Mutating a minibinder against a GCN5-related N-acetyltransferase

The surface covered by this 70-residue minibinder belongs to a GCN5-related N-acetyltransferase from Methanomicrobiales. It combines strands bearing aromatic and aliphatic side chains, a loop rich in serine and aspartate, and a helix with an exposed glutamate.

Target sequence: MKDTNIEISIIKDWNIEEIIDLYREGGWWKEEWDPDEIKPLISGSFLFAVAINKKNRAVGMGRVISDGSSDGYVQDLVVRSDYRGTGLGRRILKTLVAESRKRGLSWIGLIAEPGTSKFYEKEGFSIMDDHIPMVLRFYDD

Starting binder: MSEERRRRIINHLLIIAIIILHRRGELRRSQLANLVRSAGVPEEDVEEVAREVEEILKNYPGVAIVLRER

Modelled complex:
């Protein structure tokens, strides 16, 4: 099997269960959630990328959220565990960055998961030393 | 959509909106609506979620917020 024959594509539509499996891989899915909510997530994203193996299955993904002006935010970058260590995450990220710039975004940022900053630094991202991420505690409702 | 998923989306949008406000000094309502849609909120819910994010941002004195109609 030639696992190196992976194509990365920007999509507006994909098999929902494959995308949910990737969200499960990232620890970002709850089984009580409605699978049909993935449809607007895919189509509403500024960009949604999938890595497609030779069997036409999505084995990795990532997406960009945008303010519609000049900023993009990379999110939900994940590669199925049996495809890790092959540079696929970097390829997805490079595709998202390149397409974001082609579409006119001039600033691309993200909040890196713990322990992942070196991965992004190798791809040209820098820590925003003069910024302090802040989170509002939600009220119950 | 479930209330837990809605809360996670709103928390994520708050982080992004605060970064924009720090970098640009303002966030227009049209930009906020675009962020909400881009986060995966169905079109029929975009305005309600955007309004909720705006209200949360306005109520917290540690954040300098300038929201504009356009």
């Amino acid at each position: 099997m030639k696992d190196t024959n992976i194509e990365i594509s920007i999509i507006k539509d994909w098999n929902i269960e494959e995308i949910i499996d990737l969200y499960r891989e990232g620890g970002w899915w709850k089984e009580e959630w409605d699978p049909d909510e993935i449809k607007p997530l895919i189509s509403g994203s500024f960009l949604f990328a999938v890595a497609i193996n030779k069997k036409n299955r999505a084995v990795g993904m990532g997406r960009v959220i945008s303010d519609g002006s000049s900023d993009g935010y990379v999110q939900d970058l994940v590669v199925r565990s049996d495809y890790r260590g092959t540079g696929l995450g970097r390829r997805i990220l490079k595709t998202l960055v390149a397409e974001s710039r082609k579409r006119g975004l001039s600033w691309i940022g993200l909040i890196a998961e713990p322990g992942t900053s070196k991965f992004y630094e190798k791809e040209g991202f820098s820590i925003m030393d003069d910024h302090i991420p802040m989170v509002l505690r939600f009220y119950d409702d | 959509m479930s209330e837990e998923r809605r809360r996670r989306i709103i928390n994520h949008l708050l982080i992004i909106a605060i970064i924009i406000l720090h970098r640009r000094g303002e966030l227009r309502r049209s930009q906020l609506a675009n962020l909400v849609r881009s986060a995966g909120v169905p079109e029929e819910d975009v305005e309600e979620v955007a309004r909720e994010v705006e209200e949360i941002l306005k109520n917290y004195p540690g954040v300098a917020i300038v929201l504009r109609e356009r």

All structures and changes in binding described here came from computation, not experiment. The binder used mainly its first two helices for contact. Each variant was built on and compared with the baseline, the best design up to that point. Mutated residues are always the binder's.

The first variant combined S2→I and R37→Y. S2, in the opening loop, hydrogen-bonded to target W33, while R37 in helix 2 grazed target G44. The pair was predicted to destabilize the complex. No reliable pose emerged, though isoleucine's lack of a hydroxyl offers a possible reason.

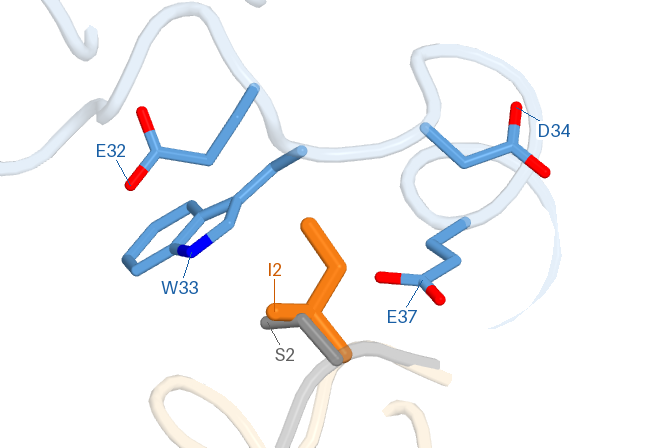
S2→I overlaid on the earlier pose near target E32, W33, D34 and E37, with the old side chain gray, the new one orange and target residues blue. Each close-up shows one of several predicted models, with close polar atoms joined by dashes; the text goes by what most predictions agree on, which may be fewer bonds.

Next came I19→Q, R24→Q and A39→S. In helix 1, I19 lay against target Y73, and R24 bonded to target S70 and D71; the backbone of A39 hydrogen-bonded to target R63. By the model, this variant was less likely to bind, and its placement was uncertain. The glutamines may have sacrificed both nonpolar packing and a salt bridge.

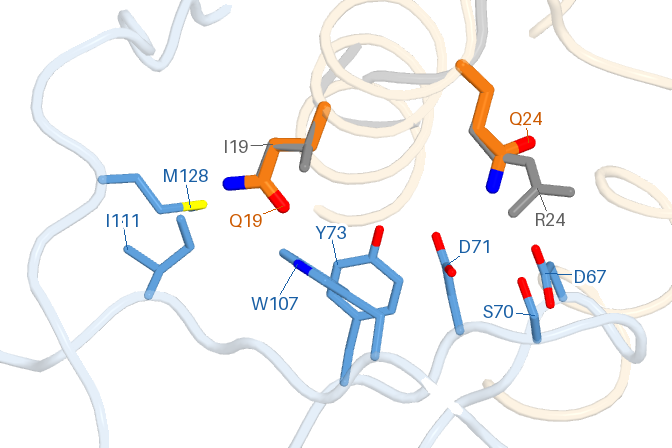
I19→Q and R24→Q on the earlier pose, with target D67, S70, D71 and Y73.

E4→M, L35→K and Y60→H altered a salt bridge to target K30, a helix 2 contact with target S66 and D67, and a loop contact with target L136, respectively. Together they were predicted to be damaging. Without a dependable structure, the lost charge pair and a lysine at a packing position remain only suspects.

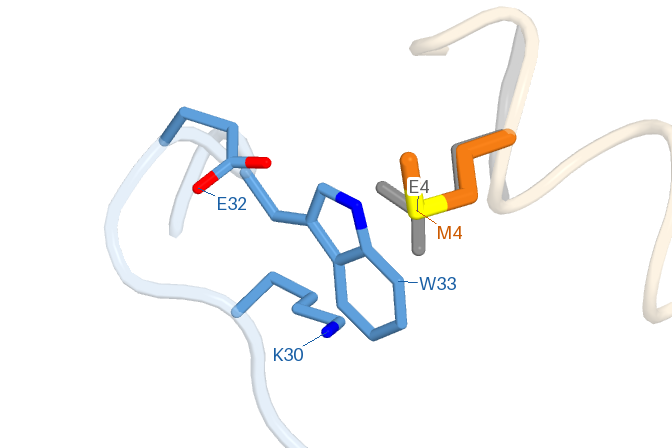
E4→M on the earlier pose, beside target K30, E32 and W33.

Another variant carried E3→N, R5→A and R28→Q. E3 had no lasting contact and R28 only brushed target S69, whereas R5 in helix 1 rested on target W33 and formed a salt bridge with E37. The model made binding less likely and left the pose unresolved. Alanine was perhaps too short to cover the tryptophan.

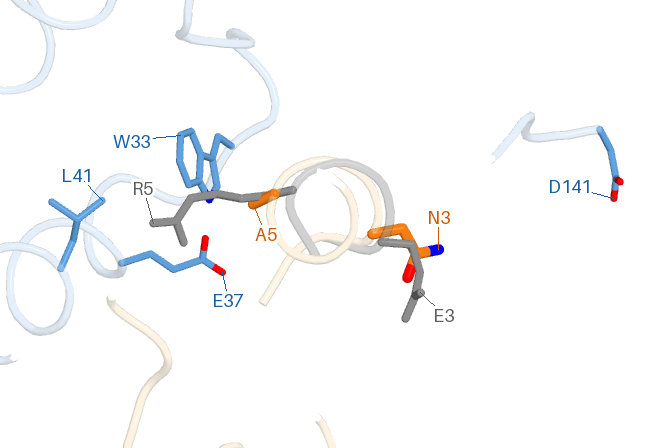
R5→A and E3→N with target W33, E37, L41 and D141.

L35→V alone shortened the side chain that lay against target S66 and D67. It was predicted to destabilize the complex, with no trustworthy pose. Valine reaches less far than leucine and suits helices less well, and either might have mattered in this sequence background.

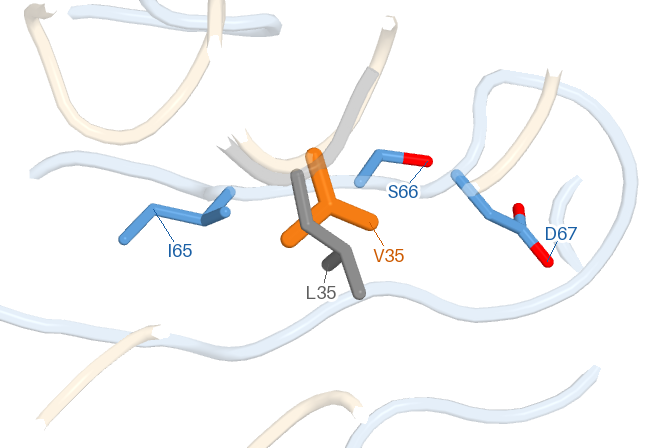
L35→V beside target I65, S66 and D67.

H22→R was paired with Q31→Y. H22 in helix 1 skimmed target H131, and Q31 in helix 2 hydrogen-bonded to target D67. The predicted effect was damaging. The new contacts could not be established, but a bulky ring may fit poorly against this polar loop.

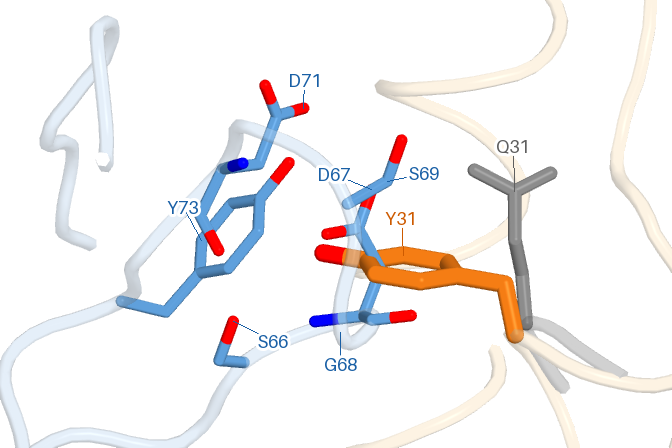
Q31→Y on the earlier pose, near target D67, G68 and S69.

I15→F and A39→E changed a helix 1 residue touching target I111 and the helix 2 residue whose backbone bonded to target R63. This variant was less likely to bind, by the model, and had no convincing placement. Both side chains grew, so crowding is a plausible cause.

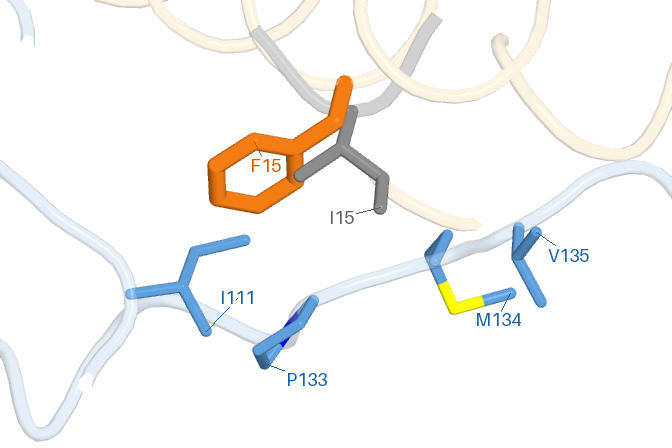
I15→F with target I111, P133, M134 and V135.

Two loop mutations followed, G40→E and Y60→L. G40 sat at the fringe of target E37, P40, L41 and R63, and Y60 leaned on target L136. They were predicted to be damaging. The pose was uncertain, but glutamate could have restricted the turn or repelled target E37.

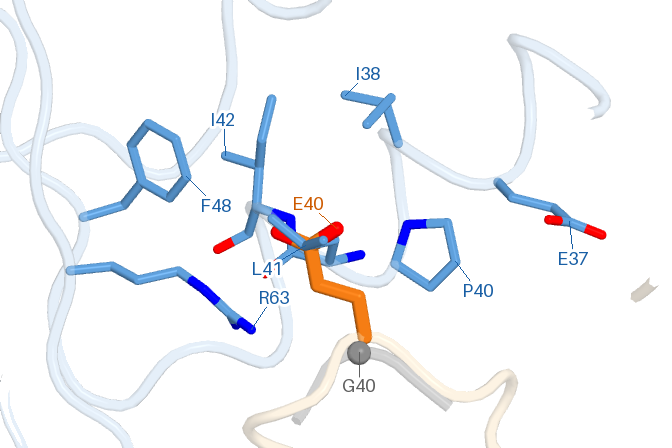
G40→E on the earlier pose, near target E37, P40, L41 and R63.

R5→M and R28→K replaced the arginine lying on target W33 and E37 and the one grazing target S69. The pair was predicted to be tolerated, without a gain, so the baseline stayed. M5 kept the packing without the salt bridge, and K28 made no lasting contact. Elsewhere, binder R8 left target K30 and W33, while S2 and N11 gained contacts. Packing may matter more than charge at position 5, although those shifts could have compensated.

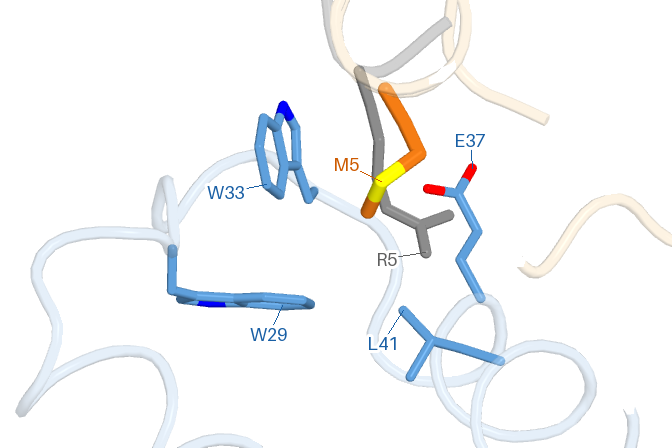
R5→M among target W29, W33, E37 and L41.

R5→K changed that same contact with target W33 and E37, alongside Q31→H at the hydrogen bond to target D67. The combination was predicted to destabilize the complex and gave no reliable pose. Keeping the positive charge was not enough: lysine may pack less well, or histidine may miss glutamine's bond.

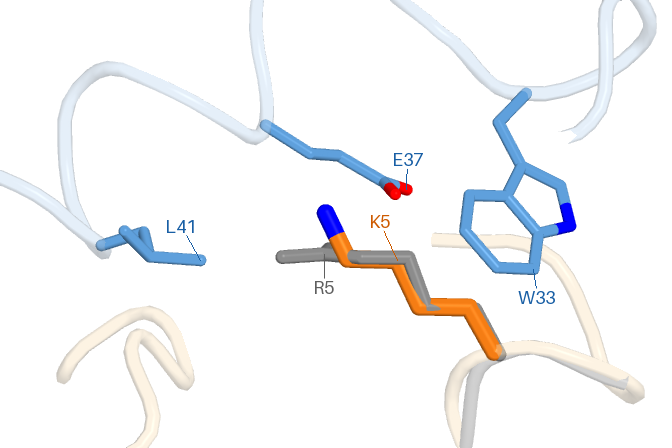
R5→K on the earlier pose, with target W33, E37 and L41.

R24→K exchanged the residue bonded to target S70 and D71 for another cation. Predicted binding was essentially unchanged, and the mutation was not kept. K24 preserved both interactions and added a salt bridge to target D67, while binder M1 lost its backbone bond to target E37. Either positive side chain appeared to suit this acidic loop.

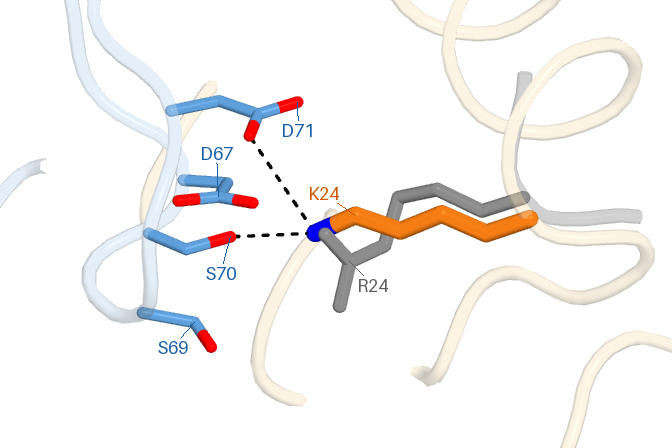
R24→K beside target D67, S69, S70 and D71.

E3→K reversed a charge early in helix 1, where the glutamate had no persistent target partner. It was predicted to be advantageous and entered the baseline. K3 only just reached target D141, so longer-range attraction is a likelier reason than a firm salt bridge.

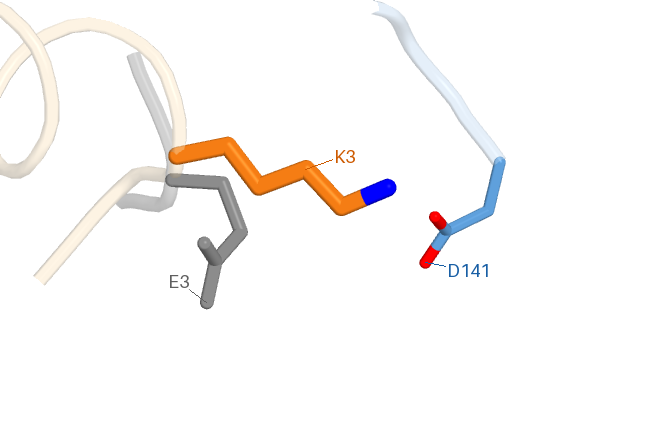
E3→K near target D141.

H12→T, H22→S and L35→V were then made together. H12 in helix 1 packed against and hydrogen-bonded to target Q75, H22 skimmed target H131, and L35 touched target S66 and D67. The trio was predicted to stabilize the complex and was carried forward. T12 made only glancing contact with target I65 and Q75, S22 hydrogen-bonded to H131, V35 stayed against D67, and binder I16 gained packing on target I65. Smaller side chains may have let the helices settle closer. Since L35→V alone had been unfavorable, its effect probably depended on context or was outweighed by its companions.

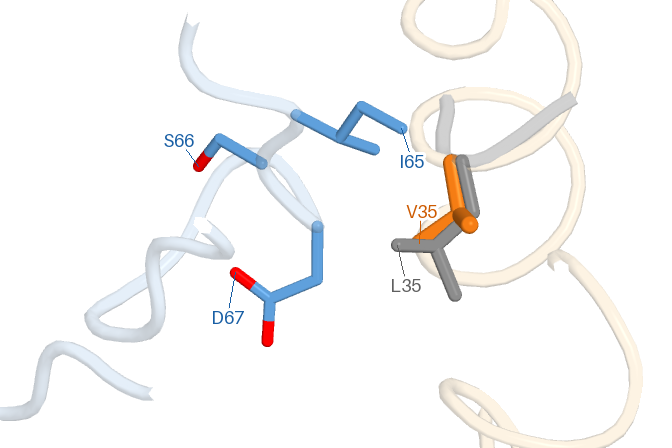
L35→V with target I65, S66 and D67.

The next variant contained R7→K, I20→L and Q31→R. In the baseline, R7 lay on target F138 and paired with D140, while I20 and Q31 both touched target D67, Q31 with a hydrogen bond. The model made this variant far less likely to bind and found no credible pose. Even conservative swaps alter shape, and arginine may have been too long at position 31, but the effects cannot be separated.

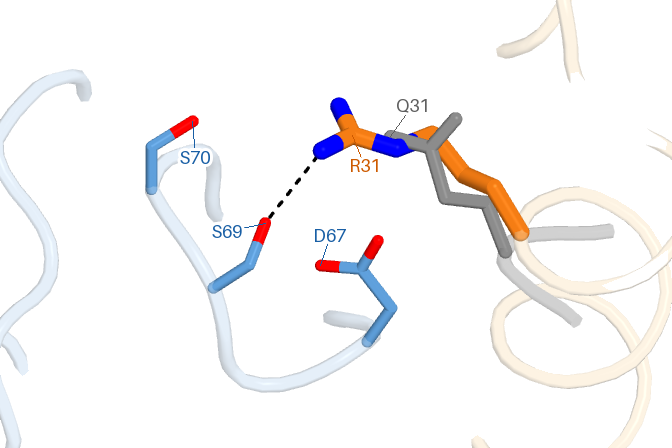
Q31→R near target D67, S69 and S70.

A17→L in helix 1 and A64→E in the tail replaced alanines that had no regular contact with the target. They were predicted to be advantageous, and both were retained. Neither new side chain engaged the target. However, binder R24 traded its bond to target S70 for a salt bridge with D67, V35 gained a backbone hydrogen bond to target S66, and S38 lost its bond to target F46 while packing on S45. Leucine might have adjusted the binder's own packing, an indirect explanation at best.

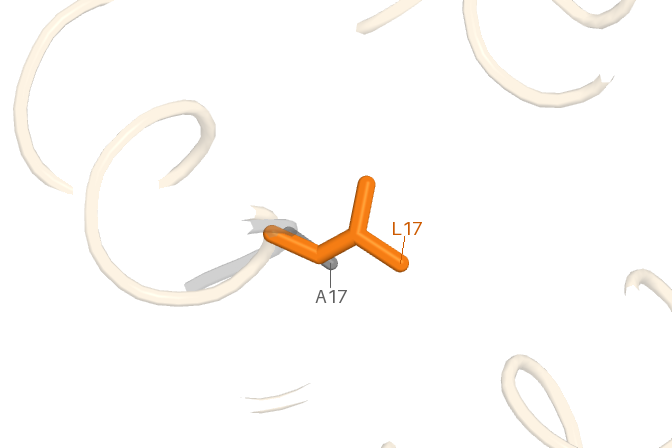
A17→L, with no target residue close enough to draw.

L27→I and Y60→F changed two loop residues, neither of which held a stable target contact in this baseline. By the model, the variant was more likely to bind, and it became the baseline. The new residues also lacked steady target partners, so the contacts do not explain the gain.

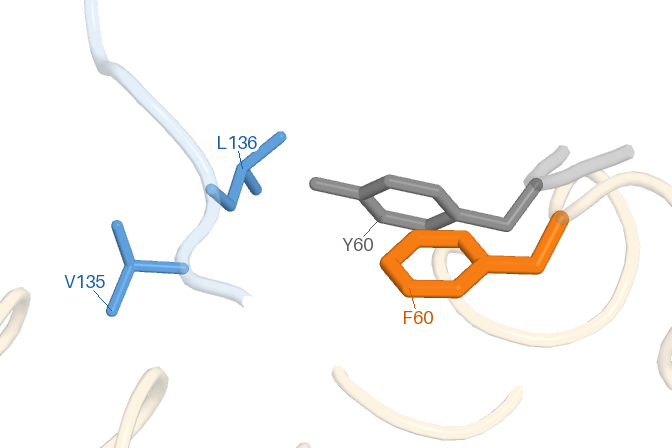
Y60→F with target V135 and L136.

That design was the best overall, carrying E3→K, H12→T, A17→L, H22→S, L27→I, L35→V, Y60→F and A64→E. It was predicted to be far more likely to bind than the starting binder, and its interface was modelled with confidence.

Final binder: MSKERRRRIINTLLIILIIILSRRGEIRRSQLANVVRSAGVPEEDVEEVAREVEEILKNFPGVEIVLRER

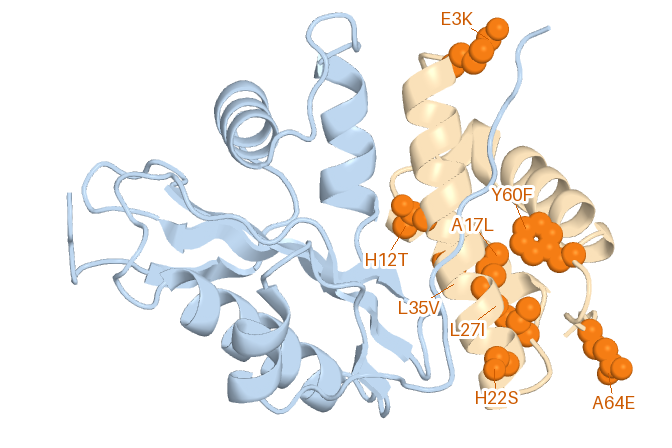
The whole final complex, with the target pale blue, the binder pale orange and side chains that differ from the start as orange spheres.

For this target, the predictions favor a nonpolar face on helix 1, with binder L14, I15, I16, I19 and I20 covering target L136, I111, I65, Y73 and W107. Around it they favor complementary charges: binder R23 and a cation at 24 facing target D71 and D67, R7 facing target D140, and E4 facing target K30. Binder position 5 appears to need a long side chain that packs on target W33, such as arginine or methionine, and position 3 did better with lysine than glutamate. Helix 2 follows target R63 through S69 using Q31, N34, V35, S38 and A39, largely through hydrogen bonds involving backbone atoms. Small polar residues at 12 and 22 were favored as a set with V35, and mutations away from the contacts also helped.

The predictions argue against glutamines at 19 and 24, alanine at 5, larger residues at 15, 39 and 40, and replacing S2 or Q31. Each of these warnings comes from combined mutations, so it marks a risk without isolating a cause.